The target is a DUF3368 domain-containing protein from Pseudomonadota.

Target sequence: MAQVVIADAGPLLALAKLDSLHLLEKLFGTVLIPEAVQRECMAKSGEDSQRIQQAIDSQQLQVISSDAVTSVVLPRSLGDGEKEAISLAIQYENSLLIVDDQLARRQAAKLGLTFIGLIRLLAIAEQQGLLDSAEQAVETVSLAGYRVSLKILRQIQSK

Starting minibinder sequence: MATREDYRRAAERVLAAPSHREFYLRVDEAVSMFRAEARRAGGLSDEERELFSELRSIVIIAGEADPRTYRIARRLAEELLASLQ

Structure prediction before any mutation:
């Protein structure tokens, strides 16, 4: 069954910080990113944006032009990347969004879309042996300023 | 139209599954019911809708019976049932 996976900028930047964009390829193969997500990822020059560009160049990430995305009405407070990611996901019968923003997740859920957040993705990657330590990964991105919590990770992983 | 009680019973059926394969099949059934009515579904909170959406993501990633992700998926189903009670 072909599954279309679409990523928002936040999780991509966090994975780039971890030098772990390859997790997306191993879990999903090629991941789509809307043009607005690409712009958000490239807005700040640095190591993270360079790693994301390398993933685009190697076709691990495929950029989808804003022209190919049919807009739907979404709250004005959502970022352009989130709006395009949700709008793109609706175009496919079977899609998975990688998204952490709470308003974006709420809107996606109302639309019946499937999504996963960064922390749960890291926990699954660890369970599948693709990542040595989800706890260490969460600590690293938390120290880099991403809004993630070890408490949530531990709740996901406990019995 | 599915009711809140229908979703609660679906979550109970998921947690009562006798095998990992049956667990993932029942999750798919519950999520399919939710997805068919998501835009019109009454009786579910925003949090419950998010839990259903996340539960399907684990099935997609784990495939039909990956035992290594079963614990994570089961934990999420338990959170969903707790909210529906």
């Amino acid at each position: 069954m072909a599954q279309v996976v679409i990523a928002d900028a936040g999780p991509l930047l966090a994975l780039a910080k971890l030098d772990s964009l390859h997790l997306l390829e191993k879990l999903f193969g090629t991941v789509l990113i809307p043009e607005a997500v690409q712009r958000e990822c490239m807005a700040k020059s640095g190591e993270d944006s360079q790693r994301i560009q390398q993933a685009i160049d190697s076709q691990q990430l495929q950029v989808i032009s804003s022209d190919a995305v049919t807009s739907v009405v979404l709250p004005r407070s959502l970022g352009d990347g989130e709006k395009e990611a949700i709008s793109l996901a609706i175009q496919y019968e079977n899609s998975l969004l990688i998204v952490d923003d709470q308003l974006a997740r709420r809107q996606a859920a109302k639309l019946g879309l499937t999504f996963i957040g960064l922390i749960r993705l890291l926990a699954i990657a660890e369970q599948q042996g693709l990542l040595d330590s989800a706890e260490q990964a969460v600590e690293t991105v938390s120290l880099a300023g991403y809004r993630v919590s070890l408490k949530i990770l531990r709740q996901i992983q406990s019995k | 139209m599915a009711t809140r009680e229908d979703y609660r019973r679906a979550a109970e059926r998921v947690l009562a599954a006798p095998s990992h394969r049956e667990f993932y099949l029942r999750v798919d059934e519950a999520v399919s019911m939710f997805r068919a009515e998501a835009r019109r579904a009454g009786g579910l909170s925003d949090e419950e809708r998010e839990l259903f959406s996340e539960l399907r993501s684990i099935v997609i990633i784990a495939g039909e019976a990956d035992p290594r992700t079963y614990r994570i998926a089961r934990r999420l189903a338990e959170e969903l049932l707790a909210s529906l009670q």

All the structures and binding effects described here are predicted by computation, and none has been measured.

The first trial makes the mutation E50M in the binder's third helix, where Glu50 rests against the target's Phe115. Predicted binding is essentially unchanged. Methionine keeps that contact and adds the target's Arg105 and Arg106, while binder Arg71 leaves target Lys159. A flexible nonpolar chain seems to serve about as well as the acid, and the starting design remains the running best.

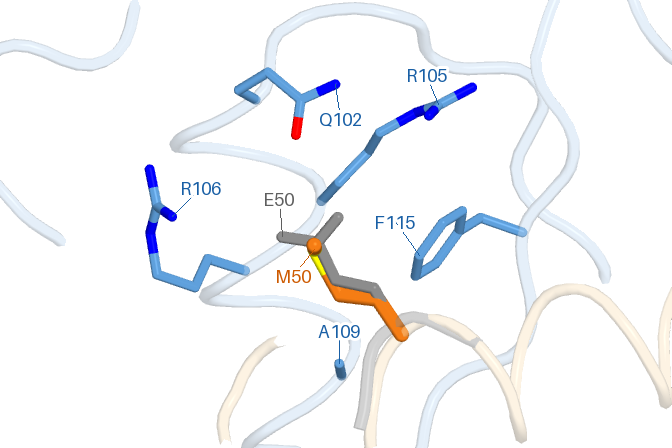
E50M beside target Arg105, Arg106 and Phe115, with the old side chain in gray, the new one in orange and target residues in blue. In every panel, a dashed line is a polar contact in that particular model; the text counts only contacts that most of the models share.

Trial 2 combines S53T with L76W. Ser53, in the third helix, hydrogen-bonds to the backbone of target Leu113 and touches Phe115, while Leu76, in the fourth, lies against target Arg120. The modelled interface deteriorates sharply. No reliable binding arrangement emerges, so there are no new contacts to interpret. Threonine's branch or tryptophan's bulk could cause crowding, but their effects cannot be separated.

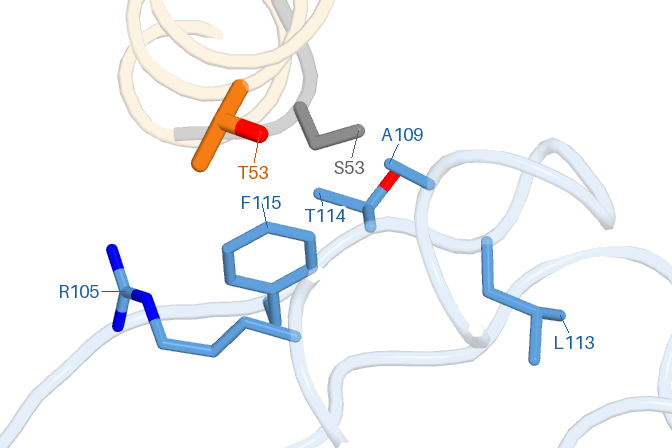
S53T with target Leu113, Thr114 and Phe115.

Trial 3 tests D66H in the loop between those helices, where Asp66 hydrogen-bonds to target Gln128. The calculation disfavors the mutation. Histidine bonds to the neighboring Gln127 instead, and new contacts from binder Ile61 to target Leu96 and from binder Arg68 to target Gln127 do not compensate. Aspartate's short, charged side chain may be better placed to hold this loop against Gln128.

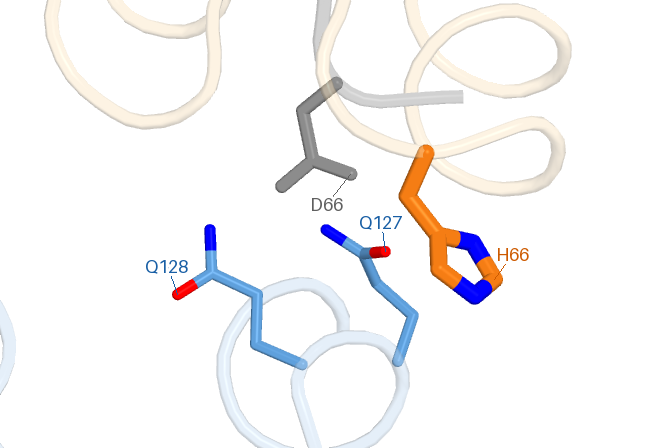
D66H near target Gln127 and Gln128.

In the same loop, trial 4 introduces T69I at a threonine that leans on target Gln128. The result is a much better predicted binder, and it becomes the running best. Isoleucine packs against target Ile124, which binder Ile61 and Ile72 already contact in the starting design. Exchanging a hydroxyl for hydrocarbon while keeping the branched shape probably fills out this hydrophobic cluster. Other contacts shift too: binder Ile60 gains target Leu96, and binder Ser57 loses its hydrogen bond to the backbone of target Phe115.

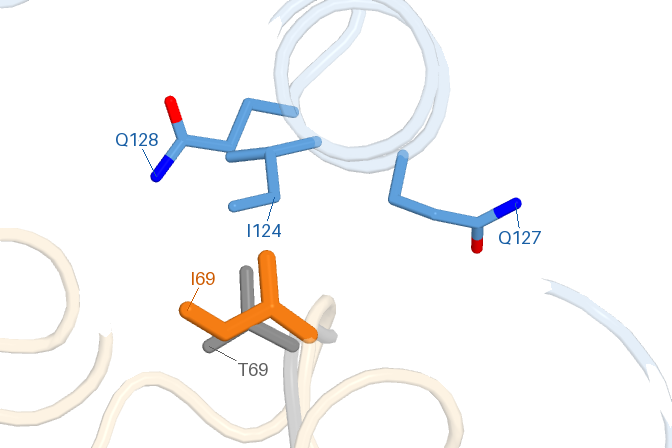
T69I with target Ile124, Gln127 and Gln128.

Trial 5 makes S53Q, replacing the serine that bonds to the target's Leu113 backbone and touches Phe115. Predicted binding stays about level, so the running best stands. Glutamine spreads across target Ala109, Leu113, Thr114 and Phe115, with hydrogen bonds to Thr114 and the Gly112 backbone. There is evidently room for a longer side chain, but the cost of immobilizing it may cancel what the extra contacts offer.

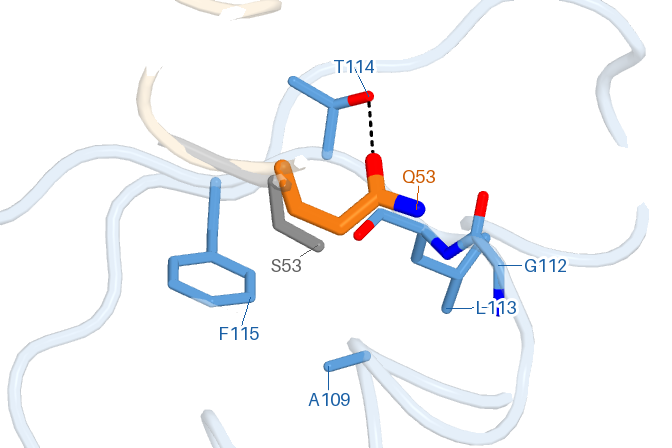
S53Q alongside target Ala109, Gly112, Leu113, Thr114 and Phe115.

Trial 6 pairs I69Y with E78L. Ile69 sits against target Ile124, whereas Glu78, in the fourth helix, only grazes target Lys159. By the score, this design is far inferior. Tyrosine still reaches Ile124 and hydrogen-bonds to Gln128, but binder Asp66 loses its own bond to that glutamine, and Leu78 makes no lasting contact. The large ring may disturb the loop, although removing the acid at position 78 could also contribute.

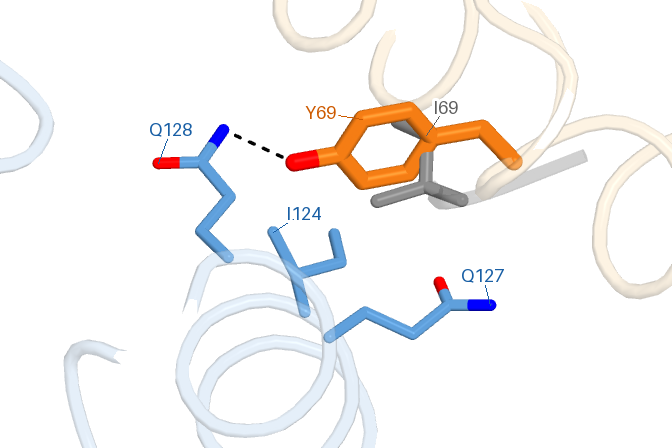
I69Y next to target Ile124, Gln127 and Gln128.

I60Y and D66S come together in trial 7. Ile60, in the third helix, contacts target Gln3, Leu96 and Thr114, and Asp66 holds Gln128. Predicted binding is reduced. Tyrosine keeps Gln3 and Leu96, adds Val5 and Ser95, and hydrogen-bonds to the Val4 backbone. Ser66 has no steady partner, however, and binder Arg68 no longer packs against Gln128. A loosened loop would fit the D66H result, but the tyrosine's own effect remains unknown.

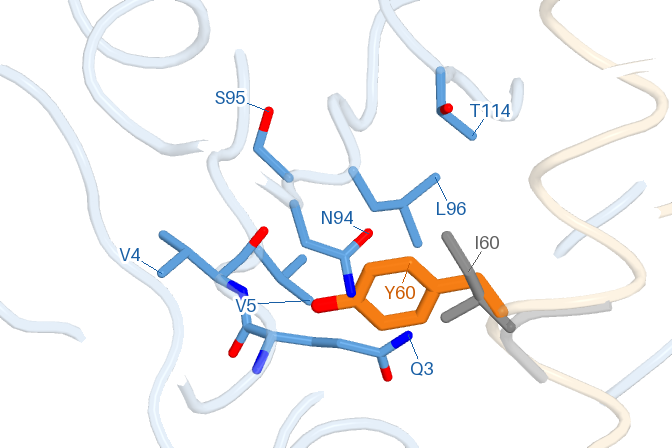
I60Y among target Gln3, Val4, Val5, Ser95, Leu96 and Thr114.

Trial 8 reverses a charge in the loop with R68D. Arg68 lies along target Gln128 and hydrogen-bonds to its backbone. The calculation strongly disfavors this mutation. Aspartate touches only Gln127, and both interactions with Gln128 disappear. The likely explanation is that aspartate has neither arginine's reach nor its ability to donate a hydrogen bond to a backbone carbonyl. It may also repel the binder's nearby Asp66.

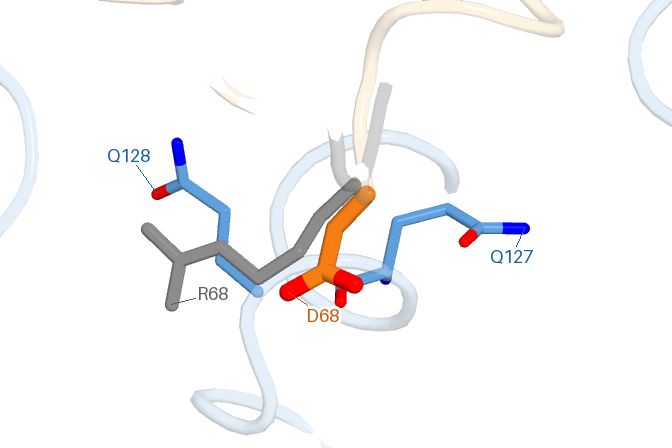
R68D beside target Gln127 and Gln128.

Trial 9 tests R75Q in the fourth helix. Arg75 meets the target's C-terminal end, hydrogen-bonding to the Gln155 backbone and to Ser158, which it also packs against. The variant is a much poorer predicted binder. Glutamine retains the Gln155 bond but loses Ser158, and binder Arg68 gives up its bond to the target's Gln128 backbone. Arginine's length and positive charge probably both help, since the end of a target helix offers exposed carbonyl oxygens.

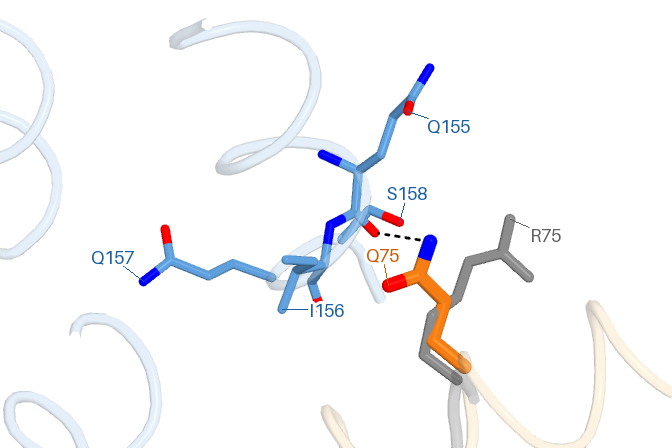
R75Q with target Gln155, Ile156, Gln157 and Ser158.

Trial 10 combines E54N and D66R. Glu54, in the third helix, forms salt bridges with target Arg105 and Arg120 and rests on Phe115, while Asp66 bonds to Gln128. Predicted binding falls steeply. Asn54 merely touches Arg120, and Arg66 finds no stable contact. Losing the acid between two arginines is a plausible cause, but replacing Asp66 alone was already unfavorable, so both mutations may contribute.

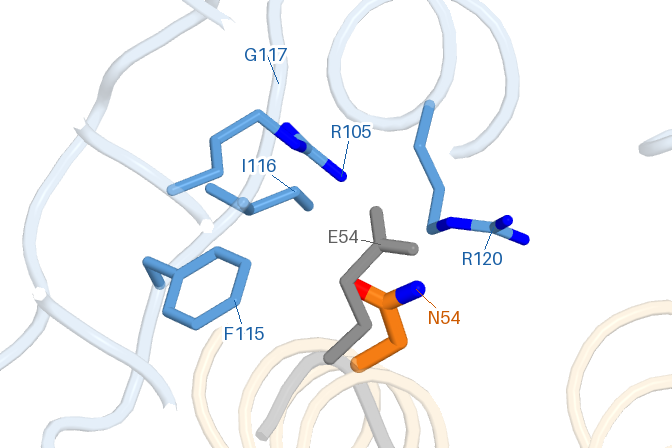
E54N near target Arg105, Phe115 and Arg120.

In trial 11, I58R replaces a third-helix isoleucine that only brushes target Arg120 and Ile124. The modelled interface deteriorates severely. The complex has no dependable predicted arrangement, so contacts cannot explain the result. One possibility is that a long, positive side chain fits badly between a target arginine and a hydrophobic patch. Light contact does not necessarily make a position free to vary.

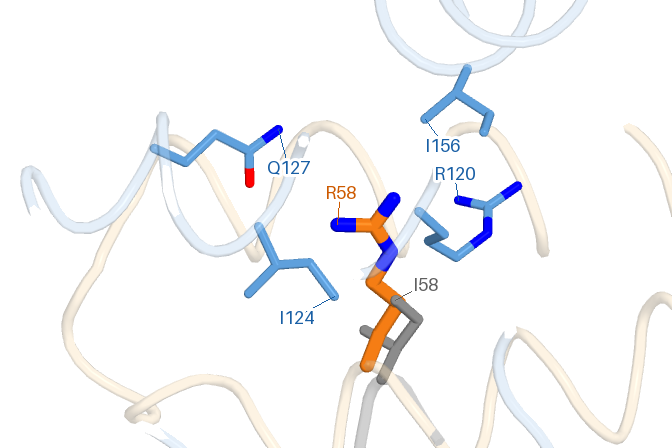
I58R with target Arg120 and Ile124.

Trial 12 makes E50W. In the running best, Glu50 hydrogen-bonds to target Gln102 and contacts Arg106 and Phe115. The mutant is inferior by the score. Tryptophan lies against Gln102, Arg105 and Phe115, without the hydrogen bond or the Arg106 contact. Because methionine was tolerated, loss of charge alone is an unlikely explanation, and the rigid, bulky ring probably fits less well than a flexible chain.

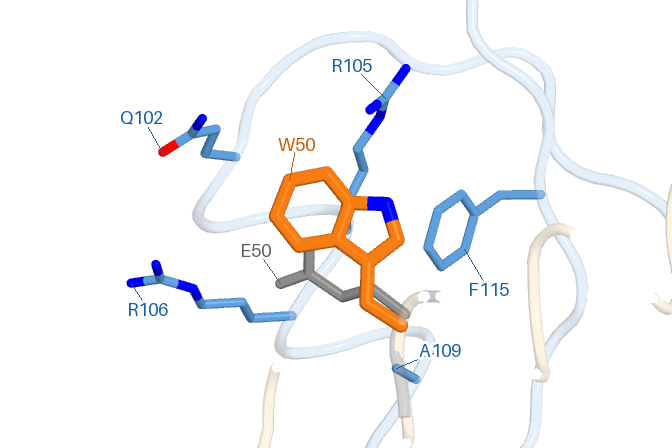
E50W among target Gln102, Arg105, Arg106 and Phe115.

Trial 13 introduces R39Y and E54Y. Arg39, in the loop after the second helix, skims target Lys110 and Leu111, and Glu54 bridges Arg105 and Arg120. This pair is heavily disfavored by the calculation. Tyr39 settles on Leu111, while Tyr54 hydrogen-bonds to Arg105 and touches Phe115 and Arg120. As with asparagine, the salt bridges are gone, which suggests that position 54 needs its negative charge, though neither trial changes it alone.

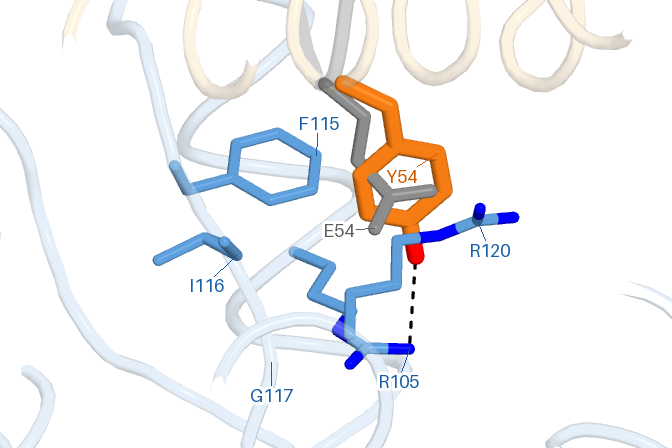
E54Y with target Arg105, Phe115 and Arg120.

Trial 14 puts an acid in the fourth helix with R75E, replacing the arginine that bonds to target Ser158 and the Gln155 backbone. Predicted binding is greatly reduced. Glutamate loses those bonds and only packs against Lys159, forming no salt bridge with it. Together with R75Q, this suggests that the site favors a long, positively charged hydrogen-bond donor.

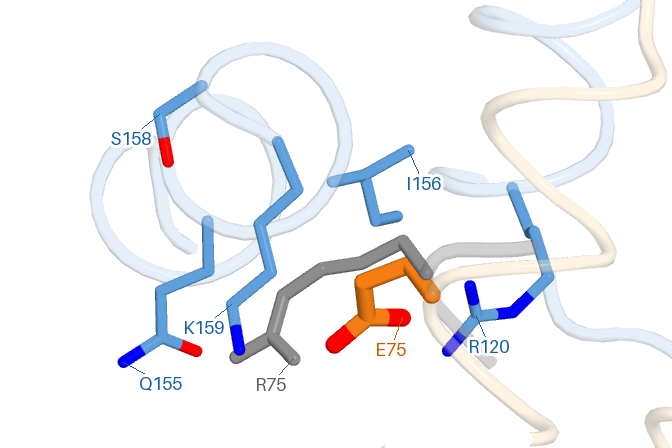
R75E near target Gln155, Ser158 and Lys159.

Trial 15 combines F34Y with E50M. Phe34, in the second helix, has only a glancing contact with target Ala109, and Glu50 engages Gln102, Arg106 and Phe115. The modelled interface improves, and both mutations join T69I in the running best. Met50 lies across Arg105, Arg106 and Phe115, Tyr34 still barely reaches Ala109, and binder Ser53 gains a hydrogen bond to the Phe115 backbone. E50M alone was neutral, but that was before T69I, so the gain cannot be assigned to either mutation.

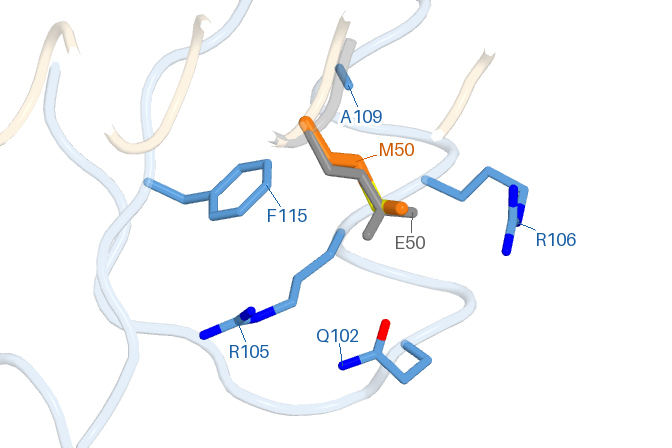
E50M with target Arg105, Arg106 and Phe115.

Trial 16 makes V31S in the second helix, at a valine with no persistent target contact. The calculation favors it, and it is carried into the running best. Serine makes no steady contact either, but binder Ser53 gains target Ala109 while losing its Phe115 backbone bond, and binder Glu54 gains Ile116 and a hydrogen bond to the Gly117 backbone. The effect appears indirect: a smaller side chain may let the binder's helices settle differently against the target.

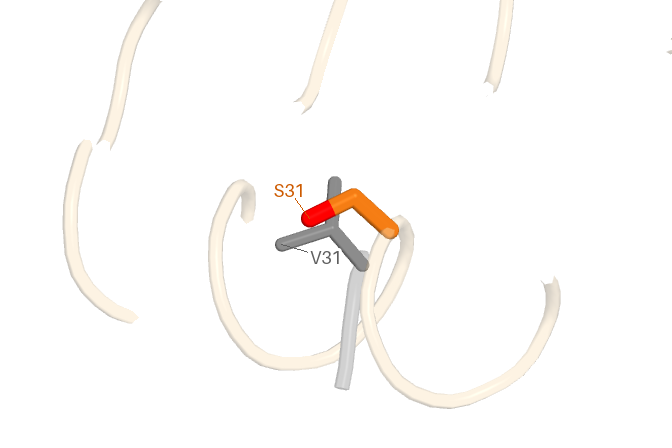
V31S, with no target residue close enough to be drawn.

The best design overall carries V31S, F34Y, E50M and T69I. It is a far better predicted binder than the starting design, and its interface is modelled with confidence. In this complex, binder Tyr34 hydrogen-bonds to the backbone of target Ala109.

Final sequence: MATREDYRRAAERVLAAPSHREFYLRVDEASSMYRAEARRAGGLSDEERMLFSELRSIVIIAGEADPRIYRIARRLAEELLASLQ

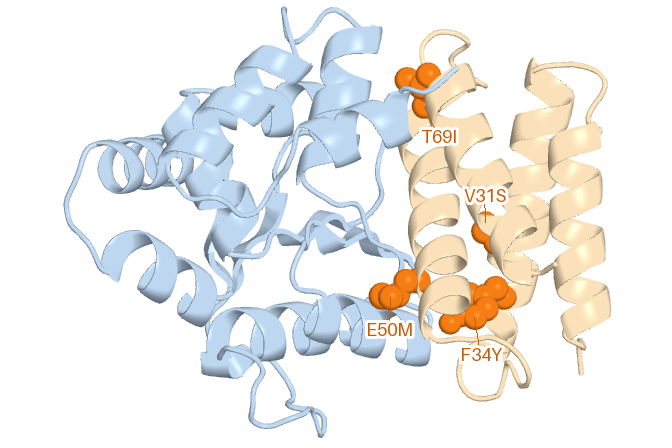
The whole final complex, with the target in pale blue, the binder in pale orange and the side chains that differ from the start as orange spheres.

For this target, the predictions favor a hydrophobic center bordered by well-placed polar side chains. Binder Ile61, Ile69 and Ile72 gather around target Ile124, with Ile60 on Leu96 nearby, and a branched, nonpolar residue at position 69 gives the largest predicted gain. On one side, an acid at binder position 54 pairs with target Arg105 and Arg120, while position 50 accepts flexible glutamate or methionine against Phe115, and position 53 accepts serine or glutamine. On the other, binder Asp66 and Arg68 hold target Gln128, and binder Arg75 secures Gln155 and Ser158. Behind the interface, the calculation prefers serine to valine at position 31, with tyrosine at 34 supported only in combination with Met50.

The predictions argue against arginine at binder position 58, tryptophan at 50, histidine at 66, and the shorter neutral or acidic replacements tried for Arg68 and Arg75. Removing the acid at 54, placing tyrosine at 69, and combining Thr53 with Trp76 also look unfavorable, though that evidence comes only from paired mutations. Extra contacts alone do not ensure better predicted binding, particularly when they come at the expense of the salt bridges and hydrogen bonds already in place.